The target is a lipocalin-like domain-containing protein from Bacteroidota.

Target sequence: MTSLSASGATTTVTSGTWKITLYDDSGNNETSDYTSYSFKFEDDGTLKATSGGTTHLGTWSISDDDDSPEDIDLNIFFAAPEKLEELTDDWDILEYTSSQIRLRDVSGGSGETDLLTFELI

Starting nanobody (VHH) binder, numbered sequentially along the chain: QVQLAESGGGLVQPGGSLRLSCSASGGDITFNIMGWYRQAPGKQRELVASIFNSPAGVTNYADSVKGRFTISRDNVEKRVYLEMNNLKPEDTAVYYCNARKLKTKYWGQGTQVTVSS

Computed backbone of the complex, before any changes:
């Protein structure tokens, strides 16, 4: 198991095209809403979500905590459509491998937990 | 406290041009995206144009305005601009500046654009 780092996460997410294999919204599994999407994290911070012949643009970045460098976030932002907008968050990276990225978000106000997993296509 | 202020709206004849400006003040915040929405009477508010805060500066436009409207951004001054050319009566709406930081959305009060003879 490799320690998490911002550079390692960046290399991982930019390595190919990804699909969502888990999206759990506070206990509600909504993975099926994303089965048609592929995701490409471009080197320039552009995030592309493609479904059919349509590509939607968003942004991504990787950030770390100065006090805890292994606390790495994958920040995802989409403005539209609604189902992609729902993915907008500063996701805690739990684990990444060459083919899988596991993410979690805990709502500060409610304490609810969301889970998001990408797998390499 | 973040505040967005629009300017540049007004009355213009078909085929004319307007330039909208939006400035952000209050707080030290970096937005993911800034842009413009519009709402015509009896219609849902719709995206007109947006520009991402990324090295590529990616822009999005509604199909109805492509080729006529241009969005640009001044990151130093936290401003966004909308150049509107070849205006048509169907562009008549209240135009809202919008900015987002993750799931937090910020809205201006809106500026009226009226395109009429």
């Amino acid at each position: 198991m490799t320690s998490l780092s911002a550079s390692g996460a960046t290399t991982t997410v930019t390595s190919g095209t990804w699909k969502i294999t888990l999206y759990d919204d506070s206990g509600n599994n909504e993975t099926s809403d994303y089965t048609s999407y592929s995701f490409k994290f471009e080197d320039d911070g552009t995030l592309k979500a493609t479904s059919g012949g349509t590509t939607h643009l968003g942004t991504w970045s990787i950030s770390d905590d100065d006090d805890s460098p292994e606390d790495i976030d994958l920040n995802i932002f989409f403005a539209a459509p609604e189902k992609l907008e729902e993915l907008t968050d500063d996701w805690d990276i739990l684990e990444y491998t060459s083919s899988q990225i596991r993410l979690r978000d805990v709502s500060g106000g409610s304490g609810e937990t969301d889970l998001l997993t990408f797998e390499l296509i | 406290q973040v505040q967005l202020a629009e300017s540049g709206g007004g009355l213009v004849q078909p085929g004319g041009s307007l330039r909208l400006s939006c400035s952000a003040s209050g707080g030290d915040i970096t937005f993911n995206i800034m842009g413009w929405y519009r709402q015509a009477p009896g219609k849902q508010r719709e995206l007109v144009a947006s520009i991402f805060n990324s090295p590529a500066g990616v822009t999005n436009y509604a199909d109805s305005v492509k080729g006529r409207f241009t969005i640009s951004r001044d990151n130093v001054e936290k401003r966004v601009y909308l150049e509107m050319n070849n205006l048509k009566p169907e562009d008549t709406a209240v135009y809202y500046c919008n900015a987002r930081k993750l799931k937090t959305k910020y809205w201006g009060q809106g500026t009226q654009v009226t395109v009429s003879s």

All structures and binding outcomes described here are computational predictions, not measurements.

The first design introduces V58H into CDR2 of the starting binder and is predicted to boost binding greatly. V58 touches only target L57. The larger, polar histidine keeps that contact and also reaches target T46, resting against it and forming a hydrogen bond, which may account for the gain. Elsewhere, binder K103 trades its salt bridge to target D89 for contact with target E86, including a hydrogen bond to its backbone. This design becomes the template, the best design so far, on which new mutations are made and against which they are judged.

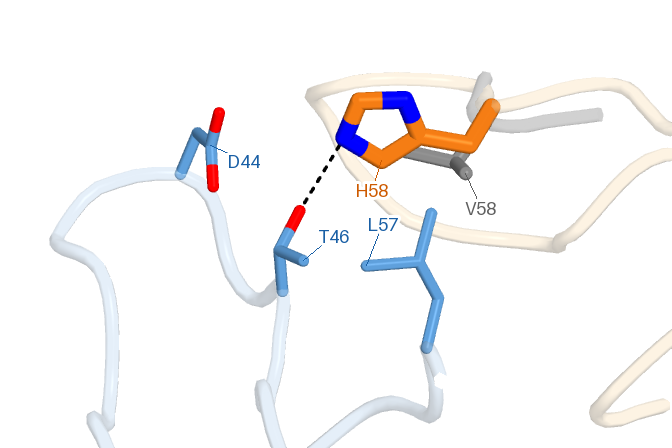
V58H is shown with the old side chain in gray, the new one in orange, and target D44, T46 and L57 in blue. In every panel, a dashed line is a polar contact in that particular model; the text goes by what most predictions agree on, which may be fewer bonds.

With P55A in CDR2, predicted affinity is lower. Alanine lies against target D44, as proline does, and adds a backbone-to-backbone hydrogen bond with it, while binder N32 gains a bond to target T59. However, H58 loses its bond to target T46, and K103 leaves target E86. The rigid proline ring may help hold the loop in a useful shape.

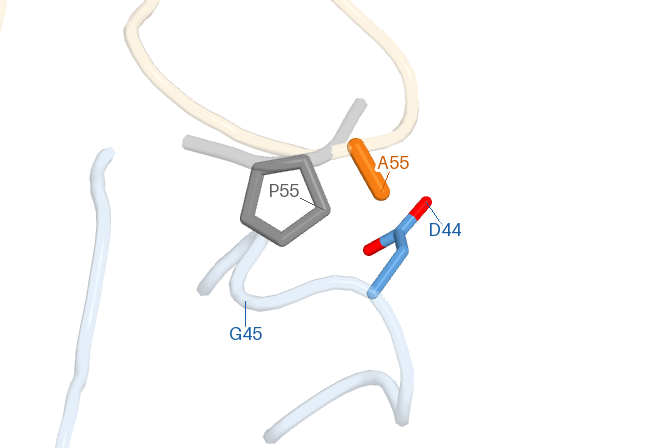
P55A is shown beside target D44 and G45.

Placing tyrosine at the same position, P55Y, is predicted to diminish binding. The same two hydrogen bonds appear as with alanine, but those to target T46 and E86 disappear, and binder F52 loses contact with target F77. Since a small and a large replacement fare alike, removal of proline is the likelier cause. P55 is retained.

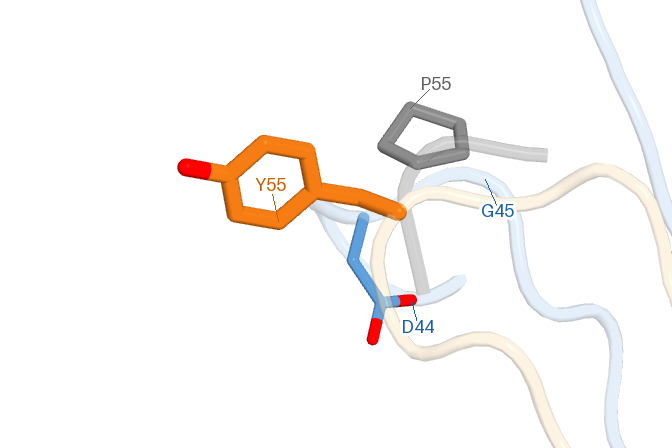
P55Y is shown beside target D44 and G45.

The CDR2 mutation F52L gives a much higher predicted affinity. Leucine covers the same target residues as phenylalanine: L57, G58, T59 and F77. Binder N32 gains a hydrogen bond to target T59, while the bonds from H58 to target T46 and from K103 to target E86 are lost, as is the contact of binder A56 with target D44. These exchanges do not readily explain so large a gain, though a smaller, branched hydrophobic group may fit the patch more comfortably. The template now carries V58H and F52L.

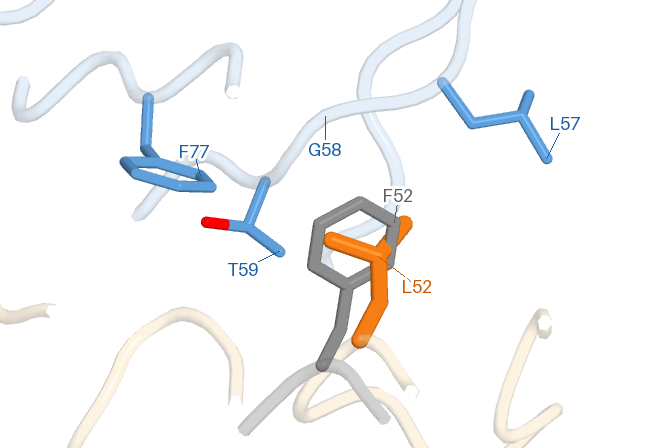
F52L is shown against target L57, G58, T59 and F77.

L52E is predicted to diminish binding sharply. The binder can no longer be placed reliably on the target, so the glutamate's contacts are unknown. The leucine it replaces sits against target L57 and F77, and burying a carboxylate among such nonpolar groups would probably be costly.

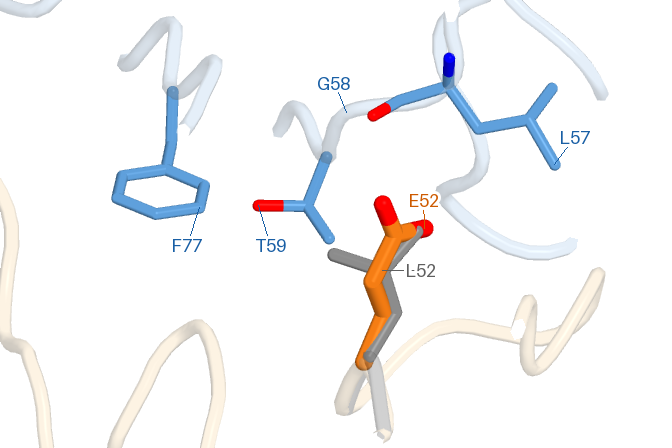
L52E is laid onto the template's pose, with target L57, G58, T59 and F77.

In CDR1, N32V leaves predicted affinity far lower than the template's. Asparagine both touches target F77 and forms a hydrogen bond with target T59, whereas valine keeps only the F77 contact. Binder L102 gains contacts with target N75 and F77, and K103 loses one with target T88. Valine is close to asparagine in size but has no polar side-chain group, which suggests that the bond to T59 matters.

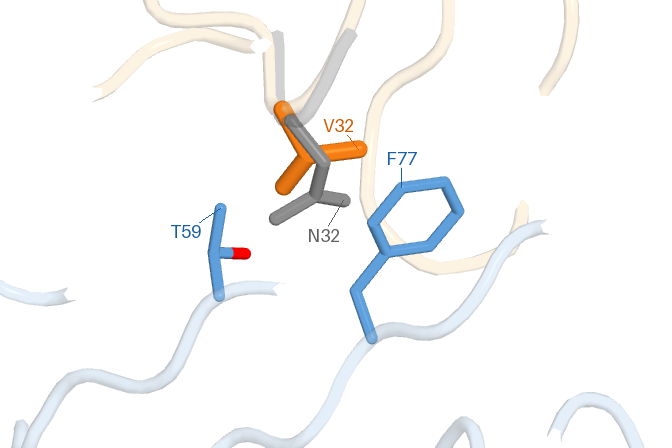
N32V is shown with target T59 and F77.

The design carrying L102K in CDR3 has a much lower predicted affinity. Leucine lies across target T88, D89 and D90. Lysine forms a salt bridge with D90 but gives up the other two residues, and the bond from binder N32 to target T59 also goes. Although this stretch of the target is acidic, a charge pair apparently cannot replace the broader fit of leucine.

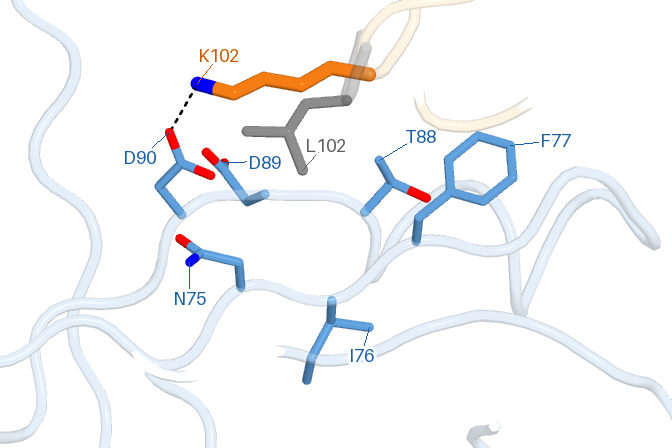
L102K is shown among target N75, F77, T88, D89 and D90.

Glutamine at binder position 52, L52Q, is predicted to diminish binding severely. The modelled complex is too uncertain to show what replaces the leucine's contacts with target L57, G58, T59 and F77. Glutamine resembles glutamate but is neutral, so polarity at this site seems to be a problem even without a charge.

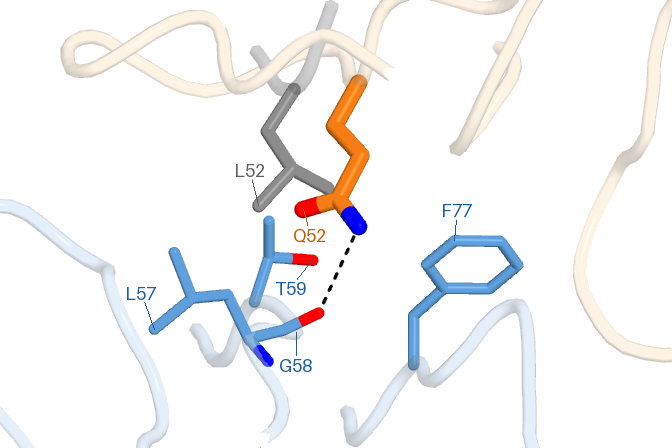
L52Q is shown with target L57, G58, T59 and F77.

R100W, in CDR3, leaves predicted affinity essentially unchanged. Arginine rests on target F77 and forms a salt bridge with target E85. Tryptophan cannot form that bridge, but it spreads over target F77, A79 and E85, and the added surface plausibly offsets the lost charge pair. With no clear advantage from the change, the template keeps R100.

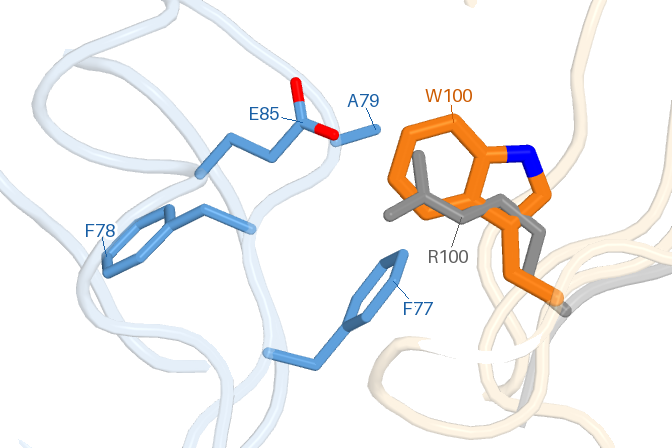
R100W is shown near target F77, F78, A79 and E85.

With R100P, predicted affinity is far lower. No dependable binding arrangement emerges for this design. Proline has neither the charge to pair with target E85 nor the reach of arginine along target F77, and its constrained backbone may also distort CDR3.

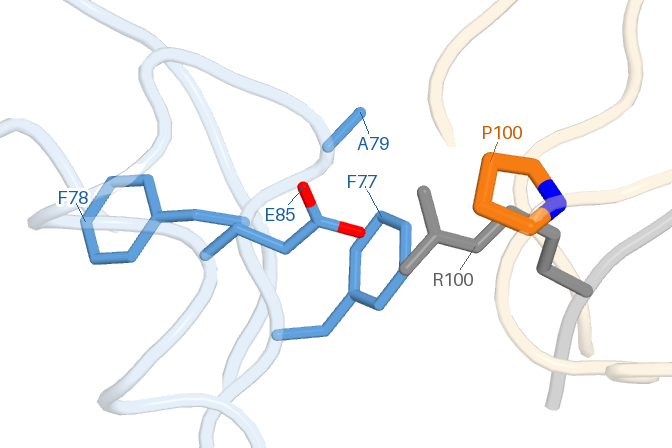
R100P is superimposed on the template's pose, near target F77, F78, A79 and E85.

The mutation N32I is predicted to diminish binding greatly. The binder's position on the target is left unresolved, so any explanation is indirect. Like valine, isoleucine is nonpolar and branches close to the backbone, and its side chain cannot reproduce the asparagine's hydrogen bond to target T59.

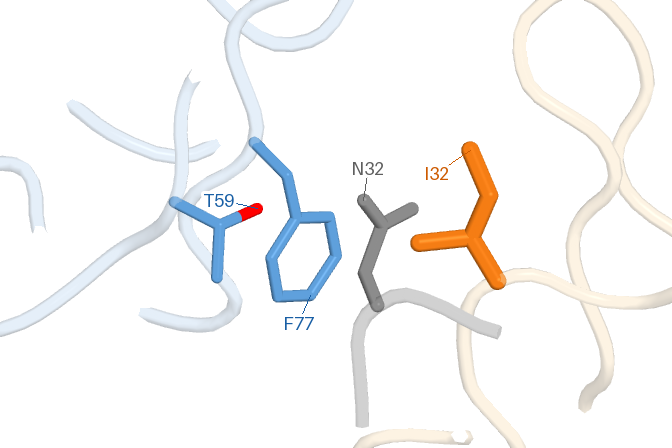
N32I is shown with target T59 and F77.

For S54R in CDR2, predicted affinity is lower. Serine only grazes target D44 and T46. Arginine extends to touch target G45 and T59 and forms hydrogen bonds with the backbone of target G45 and W60. These added contacts do not explain the decline. One possibility is that immobilizing a long, charged side chain and stripping away its water costs more than the new bonds return.

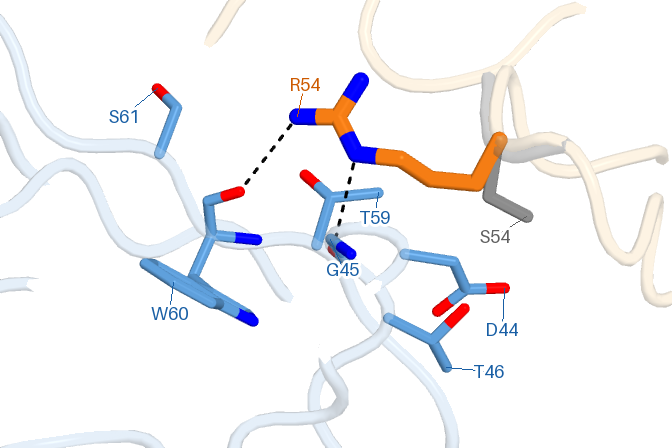
S54R is shown among target D44, G45, T46, T59 and W60.

L52Y is predicted to diminish binding substantially. Tyrosine keeps the contacts with target L57, G58 and T59 and adds a hydrogen bond to the L57 backbone, but it does not touch target F77. Binder A56 returns to target D44 and H58 to target T46, while N32 loses its bond to target T59. The pattern resembles that with phenylalanine, suggesting that an aromatic ring here shifts the binder toward D44 and T46 at the expense of a better fit around T59.

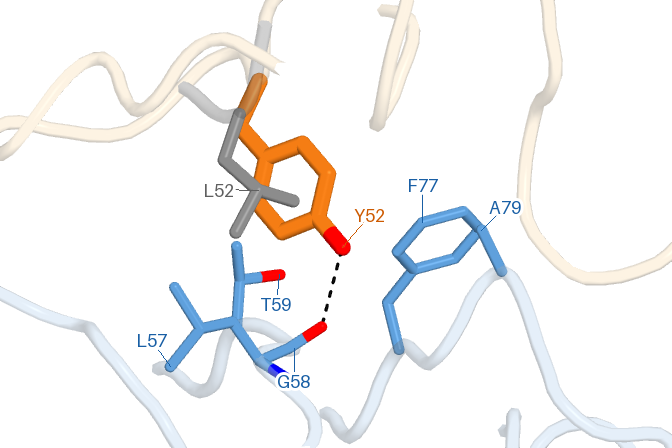
L52Y is shown against target L57, G58, T59, F77 and A79.

The N32Y design has a far lower predicted affinity. Its complex cannot be modelled with confidence. Tyrosine can form hydrogen bonds, but its hydroxyl lies much farther from the backbone than the asparagine amide does, and the ring is probably too bulky for the space beside target T59 and F77.

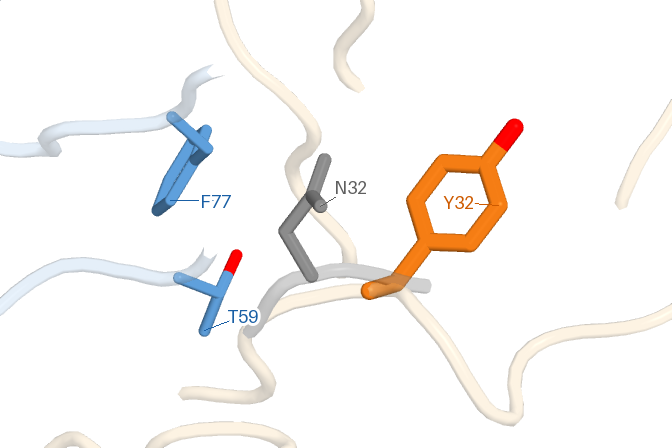
N32Y is laid onto the template's pose, with target T59 and F77.

In CDR3, L102N is predicted to diminish binding markedly. Where leucine sits firmly on target T88, D89 and D90, asparagine makes only glancing contact with target F77, T88 and D90. New contacts from H58 to target T46 and from R100 to target E85 do not compensate. As with lysine, binder N32 loses its bond to target T59, so L102 may help seat the binder as a whole.

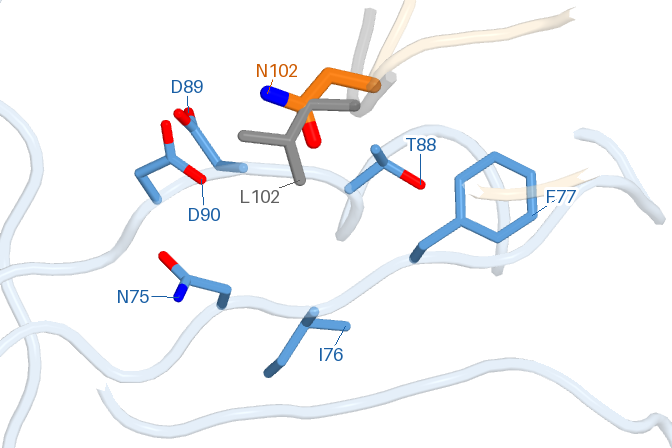
L102N is shown among target N75, F77, T88, D89 and D90.

With R100V, predicted affinity is lower than the template's. Valine still touches target F77, but the salt bridge to target E85 is gone. Unlike tryptophan, this short side chain gains no contact in exchange, which probably accounts for the loss.

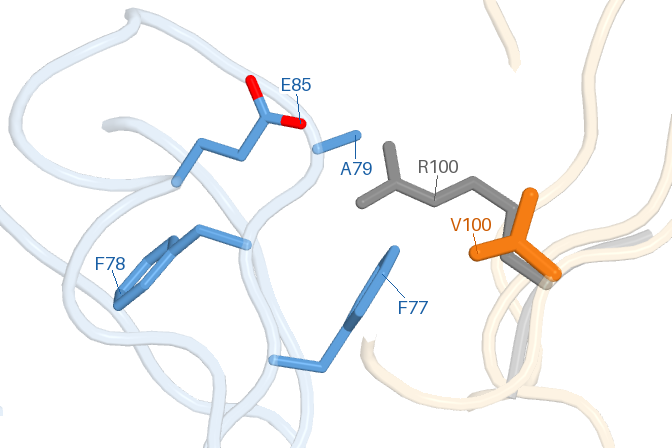
R100V is shown near target F77, F78, A79 and E85.

R100I is predicted to diminish binding as well. Isoleucine preserves the arginine's contact with target F77 and forfeits the salt bridge to target E85. Its extra carbon relative to valine brings no new partner, so touching F77 alone appears insufficient at this position.

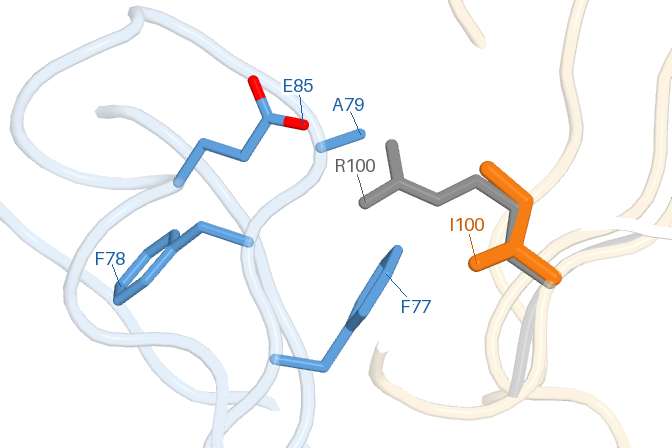
R100I is shown near target F77, F78, A79 and E85.

The best design overall carries V58H and F52L. Its predicted affinity is much higher than that of the starting binder, and its interface is modelled with moderate confidence.

Final sequence: QVQLAESGGGLVQPGGSLRLSCSASGGDITFNIMGWYRQAPGKQRELVASILNSPAGHTNYADSVKGRFTISRDNVEKRVYLEMNNLKPEDTAVYYCNARKLKTKYWGQGTQVTVSS

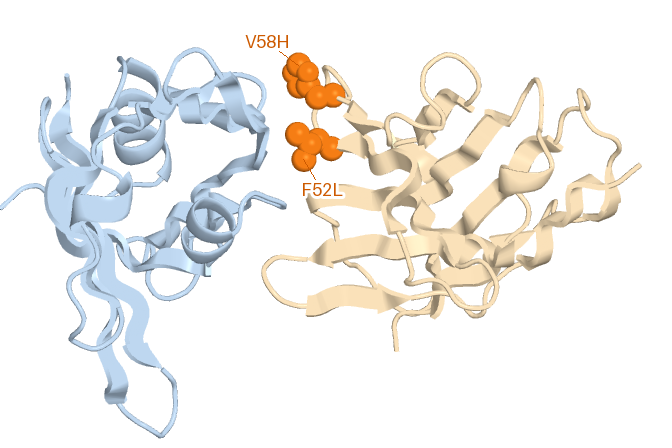
The final complex is shown with the target in pale blue, the binder in pale orange, and the side chains that differ from the start as orange spheres.

The predictions favor a binder that surrounds target F77 and covers the neighboring strand from L57 to T59. Binder N32, I33, L52 and R100 all touch F77. Position 52 does best with leucine, a medium-sized aliphatic side chain, and much worse with aromatic, polar or acidic ones. Position 32 favors a compact polar residue, asparagine, able to form a hydrogen bond with target T59, over branched nonpolar or bulky replacements. At position 58, beside target L57, histidine is preferred to valine, although its bond to target T46 is absent from the final model. Nearby, the predictions favor keeping proline at position 55, against target D44, and serine rather than arginine at position 54.

In CDR3, position 100 should reach both target F77 and E85, through either arginine's salt bridge or tryptophan's broad ring. Valine, isoleucine and especially proline are disfavored there. Position 102 favors leucine across target T88, D89 and D90, rather than lysine or asparagine. Binder K103 adds a salt bridge to target D89, although it, like I33, is untested by mutation. Throughout, a new hydrogen bond or salt bridge does not by itself raise predicted affinity, and the predictions argue against gaining one at the cost of the fit of binder L52 and L102 or the bond from N32 to target T59.